# Mutating a nanobody against dinitrogenase iron-molybdenum cofactor protein

Target, dinitrogenase iron-molybdenum cofactor protein: MKIAVPSADDRGLDSEVGRHFGRVPYYTIVSVEDDAIKEVEVVRNPFIEHQPGQIPSFLRQKGVDVIIAYGVGRRAREFFNALGISVITGAYGKVGEVVESYIRGSIRTDESWEEGPEFHRHKMGKGSRKCRDIW

Starting nanobody, numbered sequentially: QLQLVESGGGLVQAGGSLRLSCTASGSAYYIGWFRQGPGKEREFVAYISWSSGAKYYADSVKGRFTISRDNAKNTLYLQMNSLKSEDTAVYYCAALTGSGRRYRLVWGKGTRVTVSS

Folding the sequences together gives this model.
């Protein structure tokens, strides 16, 4: 099983989970076998600006089965699910601790992630319905 | 190249105790114990998270086995109490090690534990 974690820097397991899955400089890719971390690879996010589905497709090509992130907008979750990638939202803290908690079935999540500035639909004022902001 | 050396295996009667040791030649991100019983696949036993120090146990050993480490000696311990015949296995030390952007799991050669009735 391969797990991707959007990461704030290149420190791998010691990195922090980024606030928006697509606006991070790195992804930490963790291979898990026999309930243990077997391999860790840190990859640079290849996209400065991305189109819908680009990051899900990139991670699918890496063989990712699960993404564990803080924020993932609804359209992105739909793309991940269509590619057979499970999505965990609301994860925060150290990448290594988040992955270990997931393996043990004890992951804690912040359900308020949609209220953060990265996912608030209020970009130009109140009541915006711009579809591009749901990434 | 990280090297892992296990010791402390042997023959013990059911209900007895053993302490396994694993000495690492360098630092690692986390270190733990796995085992392989006769005709079985290798299975997780216990590990210590390097980042948090949290301890994790397989359900089959919880309450009977205790994992600990001595960072000054680069040594990992597994205290095994109330041993059962089902605990008969080769016990492997394993550690996640690496540098830069890639880490991998490294295994010791194992130490045999036989629990007799």
């Amino acid at each position: 099983m391969k797990i991707a974690v959007p990461s704030a820097d290149d420190r791998g397991l010691d990195s922090e989970v980024g606030r928006h899955f697509g606006r991070v400089p790195y992804y930490t890719i963790v291979s898990v076998e026999d309930d243990a971390i077997k391999e860790v690879e840190v990859v640079r996010n290849p996209f400065i600006e991305h189109q819908p589905g680009q990051i899900p497709s990139f991670l699918r090509q890496k063989g990712v089965d699960v993404i564990i992130a803080y924020g993932v907008g609804r359209r992105a979750r739909e793309f991940f699910n269509a590619l057979g990638i499970s999505v965990i939202t609301g994860a925060y803290g150290k990448v290594g601790e988040v992955v270990e908690s997931y393996i043990r079935g004890s992951i804690r999540t912040d359900e308020s992630w949609e209220e953060g500035p990265e996912f608030h639909r209020h970009k130009m004022g109140k009541g915006s319905r711009k579809c591009r902001d749901i990434w | 190249q990280l090297q892992l050396v296990e010791s402390g295996g042997g023959l013990v009667q059911a209900g007895g105790s053993l302490r396994l040791s694993c000495t690492a030649s360098g630092s690692a991100y986390y270190i733990g114990w796995f085992r392989q019983g006769p005709g079985k696949e290798r299975e997780f036993v216990a590990y210590i998270s390097w980042s948090s120090g949290a301890k994790y146990y397989a359900d089959s050993v919880k309450g009977r086995f205790t994992i600990s480490r001595d960072n000054a000696k680069n040594t990992l311990y597994l205290q095994m109490n109330s041993l059962k015949s089902e605990d008969t296995a080769v016990y492997y030390c394993a550690a996640l090690t690496g540098s830069g952007r890639r880490y991998r799991l490294v295994w010791g050669k194992g130490t045999r534990v036989t629990v007799s009735s």

All structures and binding effects described here were computed, not measured.

## CDR3 and the target's strand

The first variant, L96K with R101K, was predicted to bind more weakly than the starting parent. In the parent's CDR3, L96 lay against target I37. R101 formed a salt bridge with target D10, hydrogen-bonded to Y26 and paired backbones with V42, close to the target's like-charged R44. The variant had no reliable pose, though a charge beside the hydrophobic I37 may have been costly.

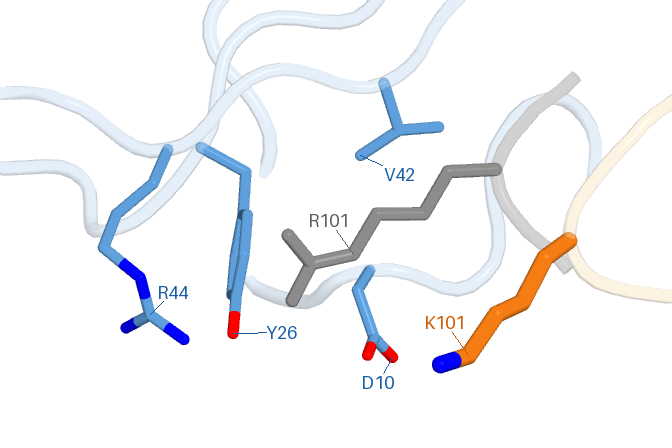
R101K overlaid on the parent's pose near target D10, Y26, V42 and R44, with the old side chain gray, the new one orange and target residues blue. These views use one predicted model apiece and draw its polar contacts as dashes; a bond that most other predictions lack is treated as absent in the text.

Y47D, S52R and L105H together were predicted to impair binding. Y47 had rested on target E100, S52 had grazed E97, and L105 had packed and paired backbones with K38. The new contacts were uncertain, but aspartate facing the target's E100 would invite repulsion.

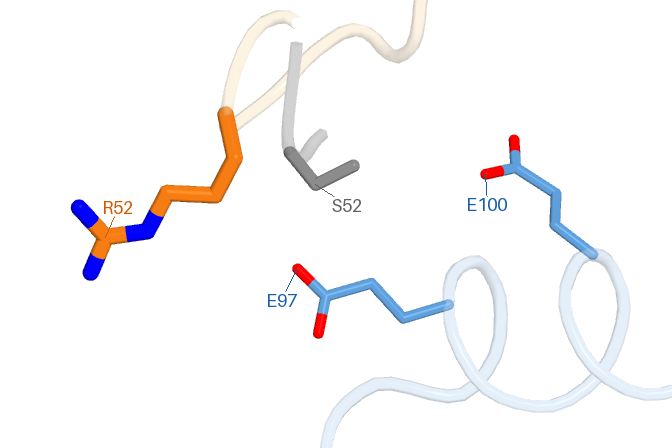
S52R overlaid on the parent's pose, with target E97 and E100.

Y103S alone reduced predicted binding. The tyrosine had packed against target V40 and shared a backbone hydrogen bond with it, whereas the variant could not be placed confidently. Serine can make the same backbone bond, which suggests that the side chain mattered.

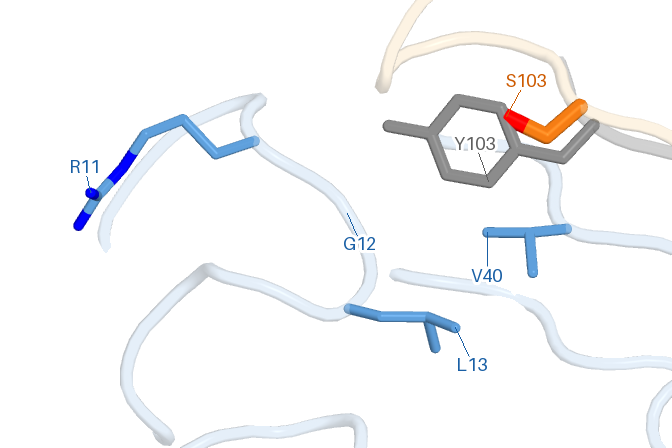
Y103S beside target R11, G12, L13 and V40.

Predicted binding was also weaker with Y30F and Y103I. Y30 had no steady contact to lose, so replacing the ring against target V40 seemed the likelier cause, although no dependable pose confirmed this.

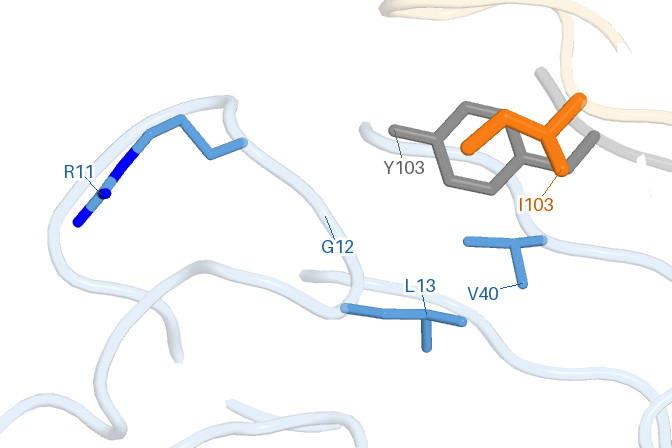
Y103I on the parent's pose, near target R11, G12, L13 and V40.

The Y30M and S51N pair was predicted to be deleterious. S51 had only brushed target D14 and E97, and Y30 had no lasting partner. These sparse contacts did not explain the result, and the variant's placement was unresolved.

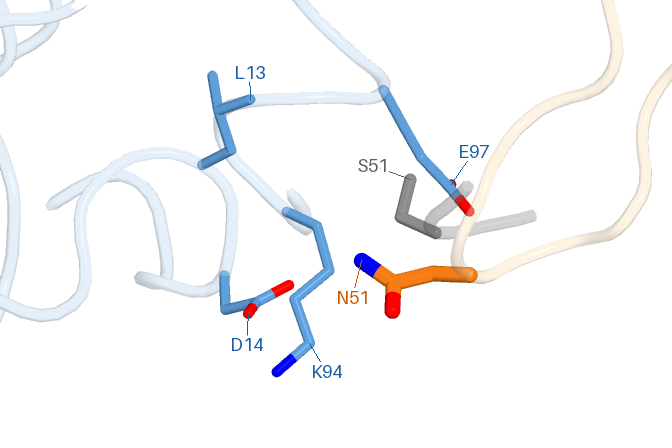
S51N with target L13, D14, K94 and E97.

R101M with Y103V was predicted to bind more weakly, and gave no trustworthy pose. Methionine could not reproduce arginine's polar bonds to target D10 and Y26, and valine offered less surface to target V40. Either change could have contributed.

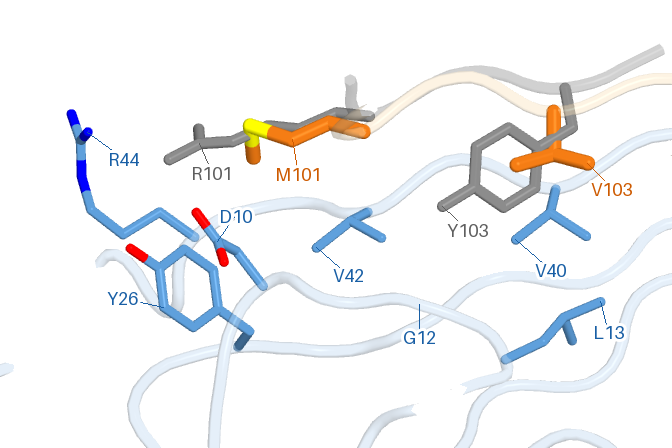
R101M and Y103V near target D10, Y26, V40 and V42.

## The target's D10 to D14 loop and neighboring contacts

G98R was predicted to improve binding, and this variant became the parent. Glycine had made no steady contact, whereas arginine packed against target R11 and hydrogen-bonded to the backbone of D10 and R11. Its long side chain carries several donors, well suited to exposed loop carbonyls. Binder Y103 also gained packing on target G12 and hydrogen bonds to the backbone of R11 and L13. Together these gains apparently outweighed the loss of R101's salt bridge to target D10.

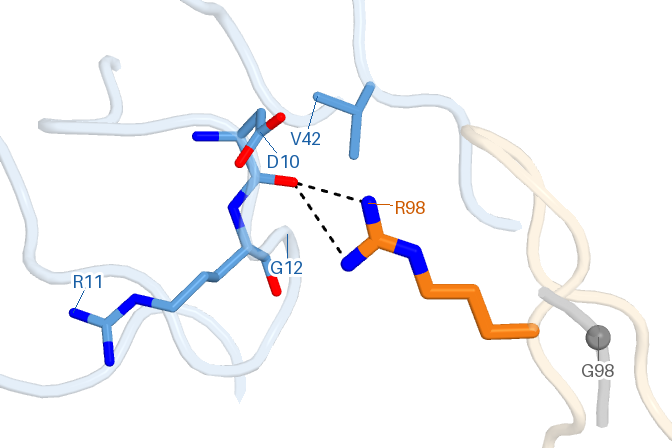
G98R with target D10, R11, G12 and V42.

On this parent, L105F was predicted to be strongly deleterious. Leucine had lain against target K38 with their backbones bonded, and the phenylalanine variant found no convincing pose. The larger, rigid ring may not have fitted beside the paired backbones.

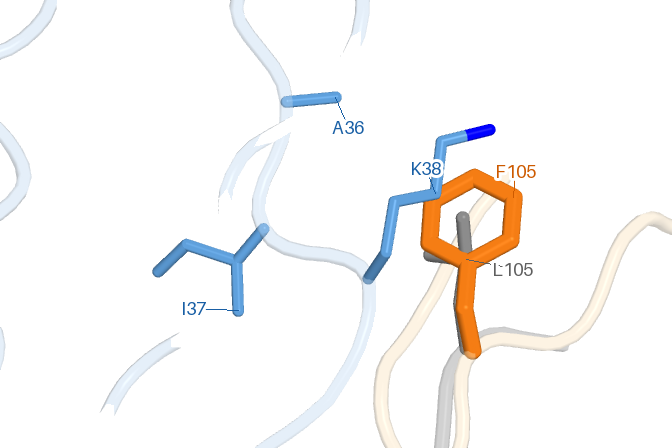
L105F beside target A36, I37 and K38.

A54L, R98Y and Y103F together greatly reduced predicted binding. A54 had no stable contact, but R98 and Y103 had both bonded to the target loop's backbone. Removing the guanidinium and the hydroxyl plausibly undid those bonds, though the complex was too uncertain to show it.

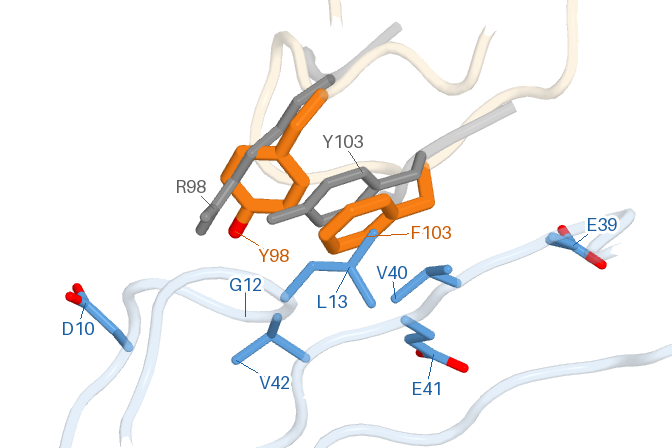
Y103F and R98Y on the parent's pose, near target D10, G12, L13 and V40.

Predicted binding was much weaker with Y29P, Y47F and R104E. Y29 had hydrogen-bonded to target D14, Y47 had packed on the target's helical E100 and R104, and the binder's own R104 had formed a salt bridge with target E39. No reliable pose emerged. Charge reversal opposite E39 was one suspect, and proline's constraint on CDR1 another.

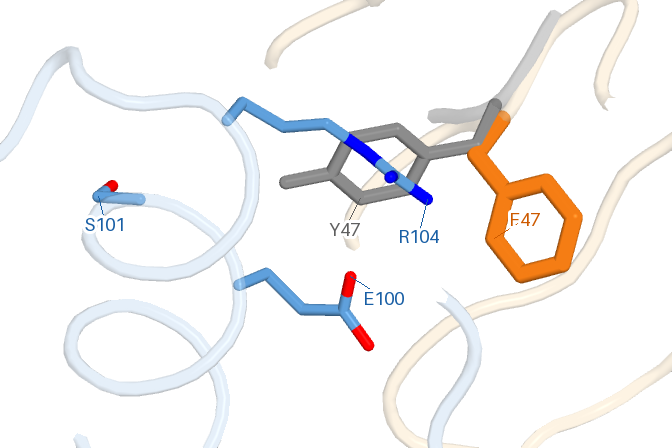
Y47F on the parent's pose, with target E100, S101 and R104.

## CDR2, CDR3 and the target's acidic residues

S52T with R101Y was predicted to bind much more tightly, and both mutations were carried forward. Threonine packed against target E97, which serine had only grazed. Y101 kept the backbone pairing and packing with target V42 and added packing and a hydrogen bond with D10. It also removed a positive charge near target R44, probably a good trade because the arginine's salt bridge was already gone.

Elsewhere, binder Y30 gained a hydrogen bond to the target's I37 backbone, and Y47 gained packing on target A36 and a bond to target R104. S51 lost a hydrogen bond to target E97, and Y103 its packing on G12. Neither mutation was tested alone, so the credit could not be divided.

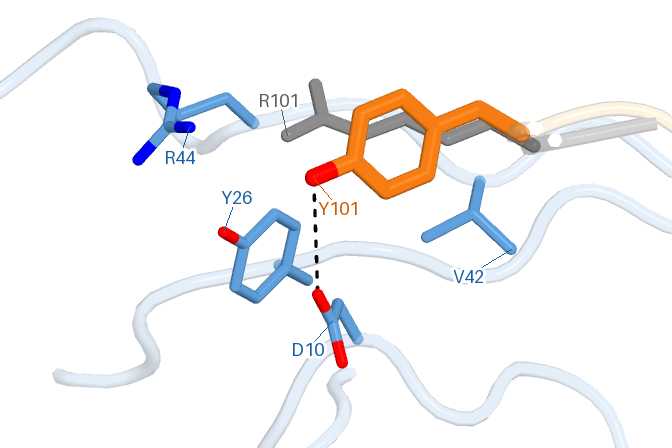
R101Y with target D10, Y26, V42 and R44.

I31M, S49I and R102E made predicted binding much stronger again, and all three joined the parent. Position 31 made no steady contact before or after, and I49 just reached target E100. R102 had formed salt bridges with target E39 and E41, while E102 merely brushed V40. These direct contacts did not explain the gain. The effect may have been indirect, since binder Y47 acquired a hydrogen bond to the target's I37 backbone and Y103 regained its packing on target G12.

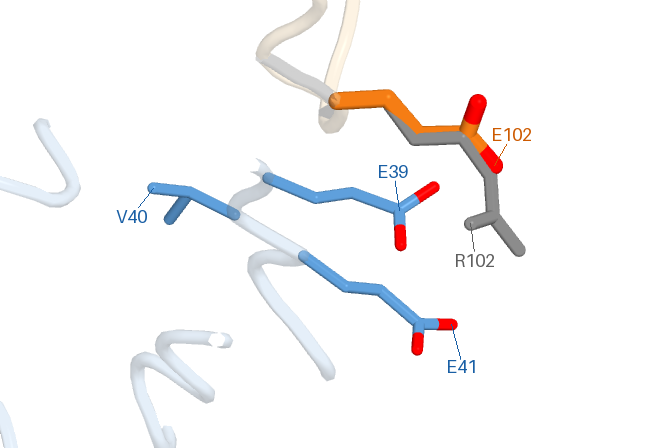
R102E beside target E39, V40 and E41.

## Tyrosines and L96 across the interface

Y56D with L96I was predicted to impair binding severely. Y56 had lain against target E100 and R104, while L96 lightly touched target L13, I37, K38 and V40. The variant could not be positioned reliably, but aspartate would remove aromatic packing and bring a negative charge toward E100.

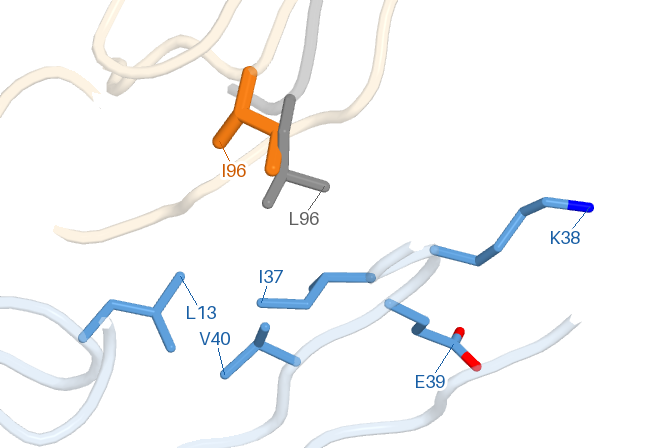
L96I on the parent's pose, among target L13, I37, K38 and V40.

Y56R, L96V and Y101F also sharply reduced predicted binding, leaving the pose undefined. The variant lost the ring on the target helix, shortened the side chain near target I37, and removed a hydroxyl suited to target D10. Their separate costs remained unknown.

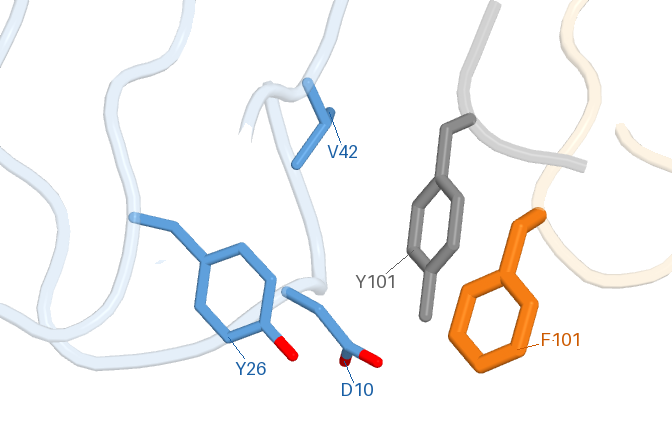
Y101F on the parent's pose, with target D10, Y26 and V42.

The combination of R98Q, Y101I and Y103A was predicted to be highly deleterious. All three parent residues had hydrogen-bonded to the target's D10 to L13 stretch. The smaller replacements probably could not maintain that network, and no credible pose was found.

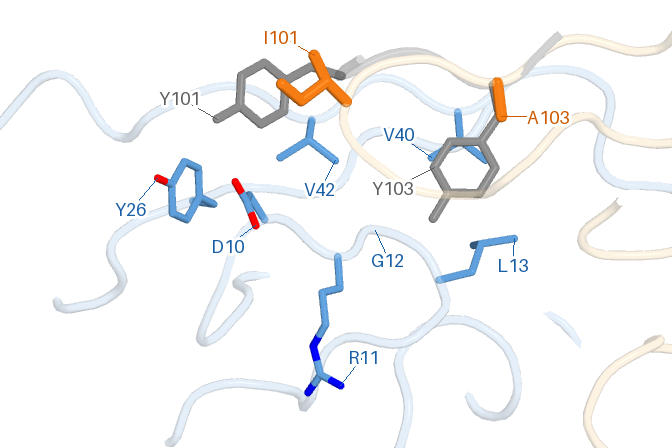
Y103A and Y101I near target D10, R11, L13, V40 and V42.

With L96V and Y101Q, the nanobody was predicted to bind far more weakly. Its contacts were uncertain. Glutamine can hydrogen-bond but lacks the ring that had covered target D10 and V42, and valine may have fallen short of leucine's light contacts.

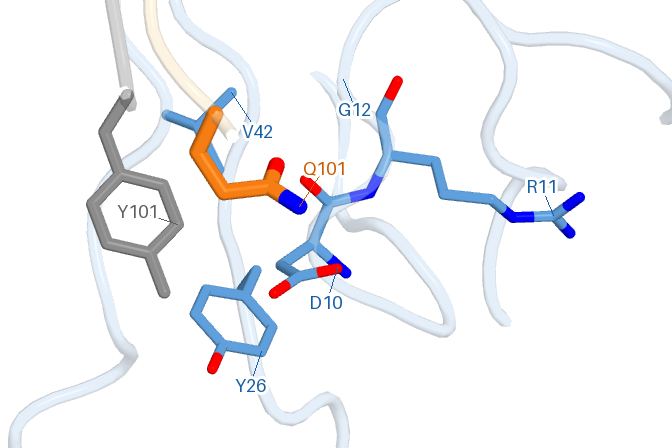
Y101Q on the parent's pose, near target D10, Y26 and V42.

Predicted binding was greatly reduced by Y29N, Y101Q and Y103M. The three tyrosines had packed on target L13, on D10 and V42, and on G12, L13 and V40, respectively. Losing so much aromatic surface and its accompanying hydrogen bonds was a plausible cause, though the variant had no interpretable pose.

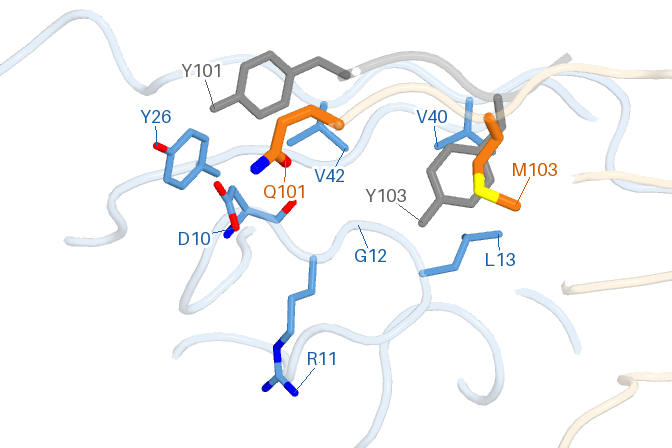
Y103M and Y101Q on the parent's pose, near target D10, G12, L13, V40 and V42.

## The whole interface

The best design carried I31M, S49I, S52T, G98R, R101Y and R102E, and was predicted to bind much more tightly than the start, with a confidently modelled interface.

Its sequence: QLQLVESGGGLVQAGGSLRLSCTASGSAYYMGWFRQGPGKEREFVAYIIWSTGAKYYADSVKGRFTISRDNAKNTLYLQMNSLKSEDTAVYYCAALTRSGYEYRLVWGKGTRVTVSS

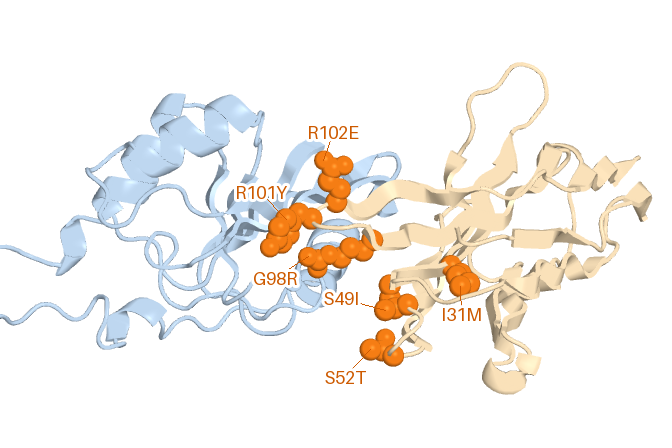
The final complex, with the target pale blue, the binder pale orange and side chains that differ from the start as orange spheres.

The predictions favor a CDR3 that pairs backbones with target V40 and V42 while its side chains hydrogen-bond to the D10 to L13 loop. On the binder, that means arginine at 98 and tyrosines at 101 and 103, supported by leucine at 105 against target K38 and a positive residue at 104 opposite target E39. They also favor keeping tyrosines at 47 and 56 against the target helix, and at 29 and 30 against target L13 and I37, with phenylalanines at 34 and 44 on target A36.

Only positions 98, 103 and 105 were tested singly, and the clearest things to avoid are serine at 103 and phenylalanine at 105. Combined mutations also argue against aspartate at 47 or 56, glutamate at 104, and replacing L96 or Y101. Charge matching alone was a poor guide on this acidic surface, since predicted binding improved in variants that gave up arginines at 101 and 102.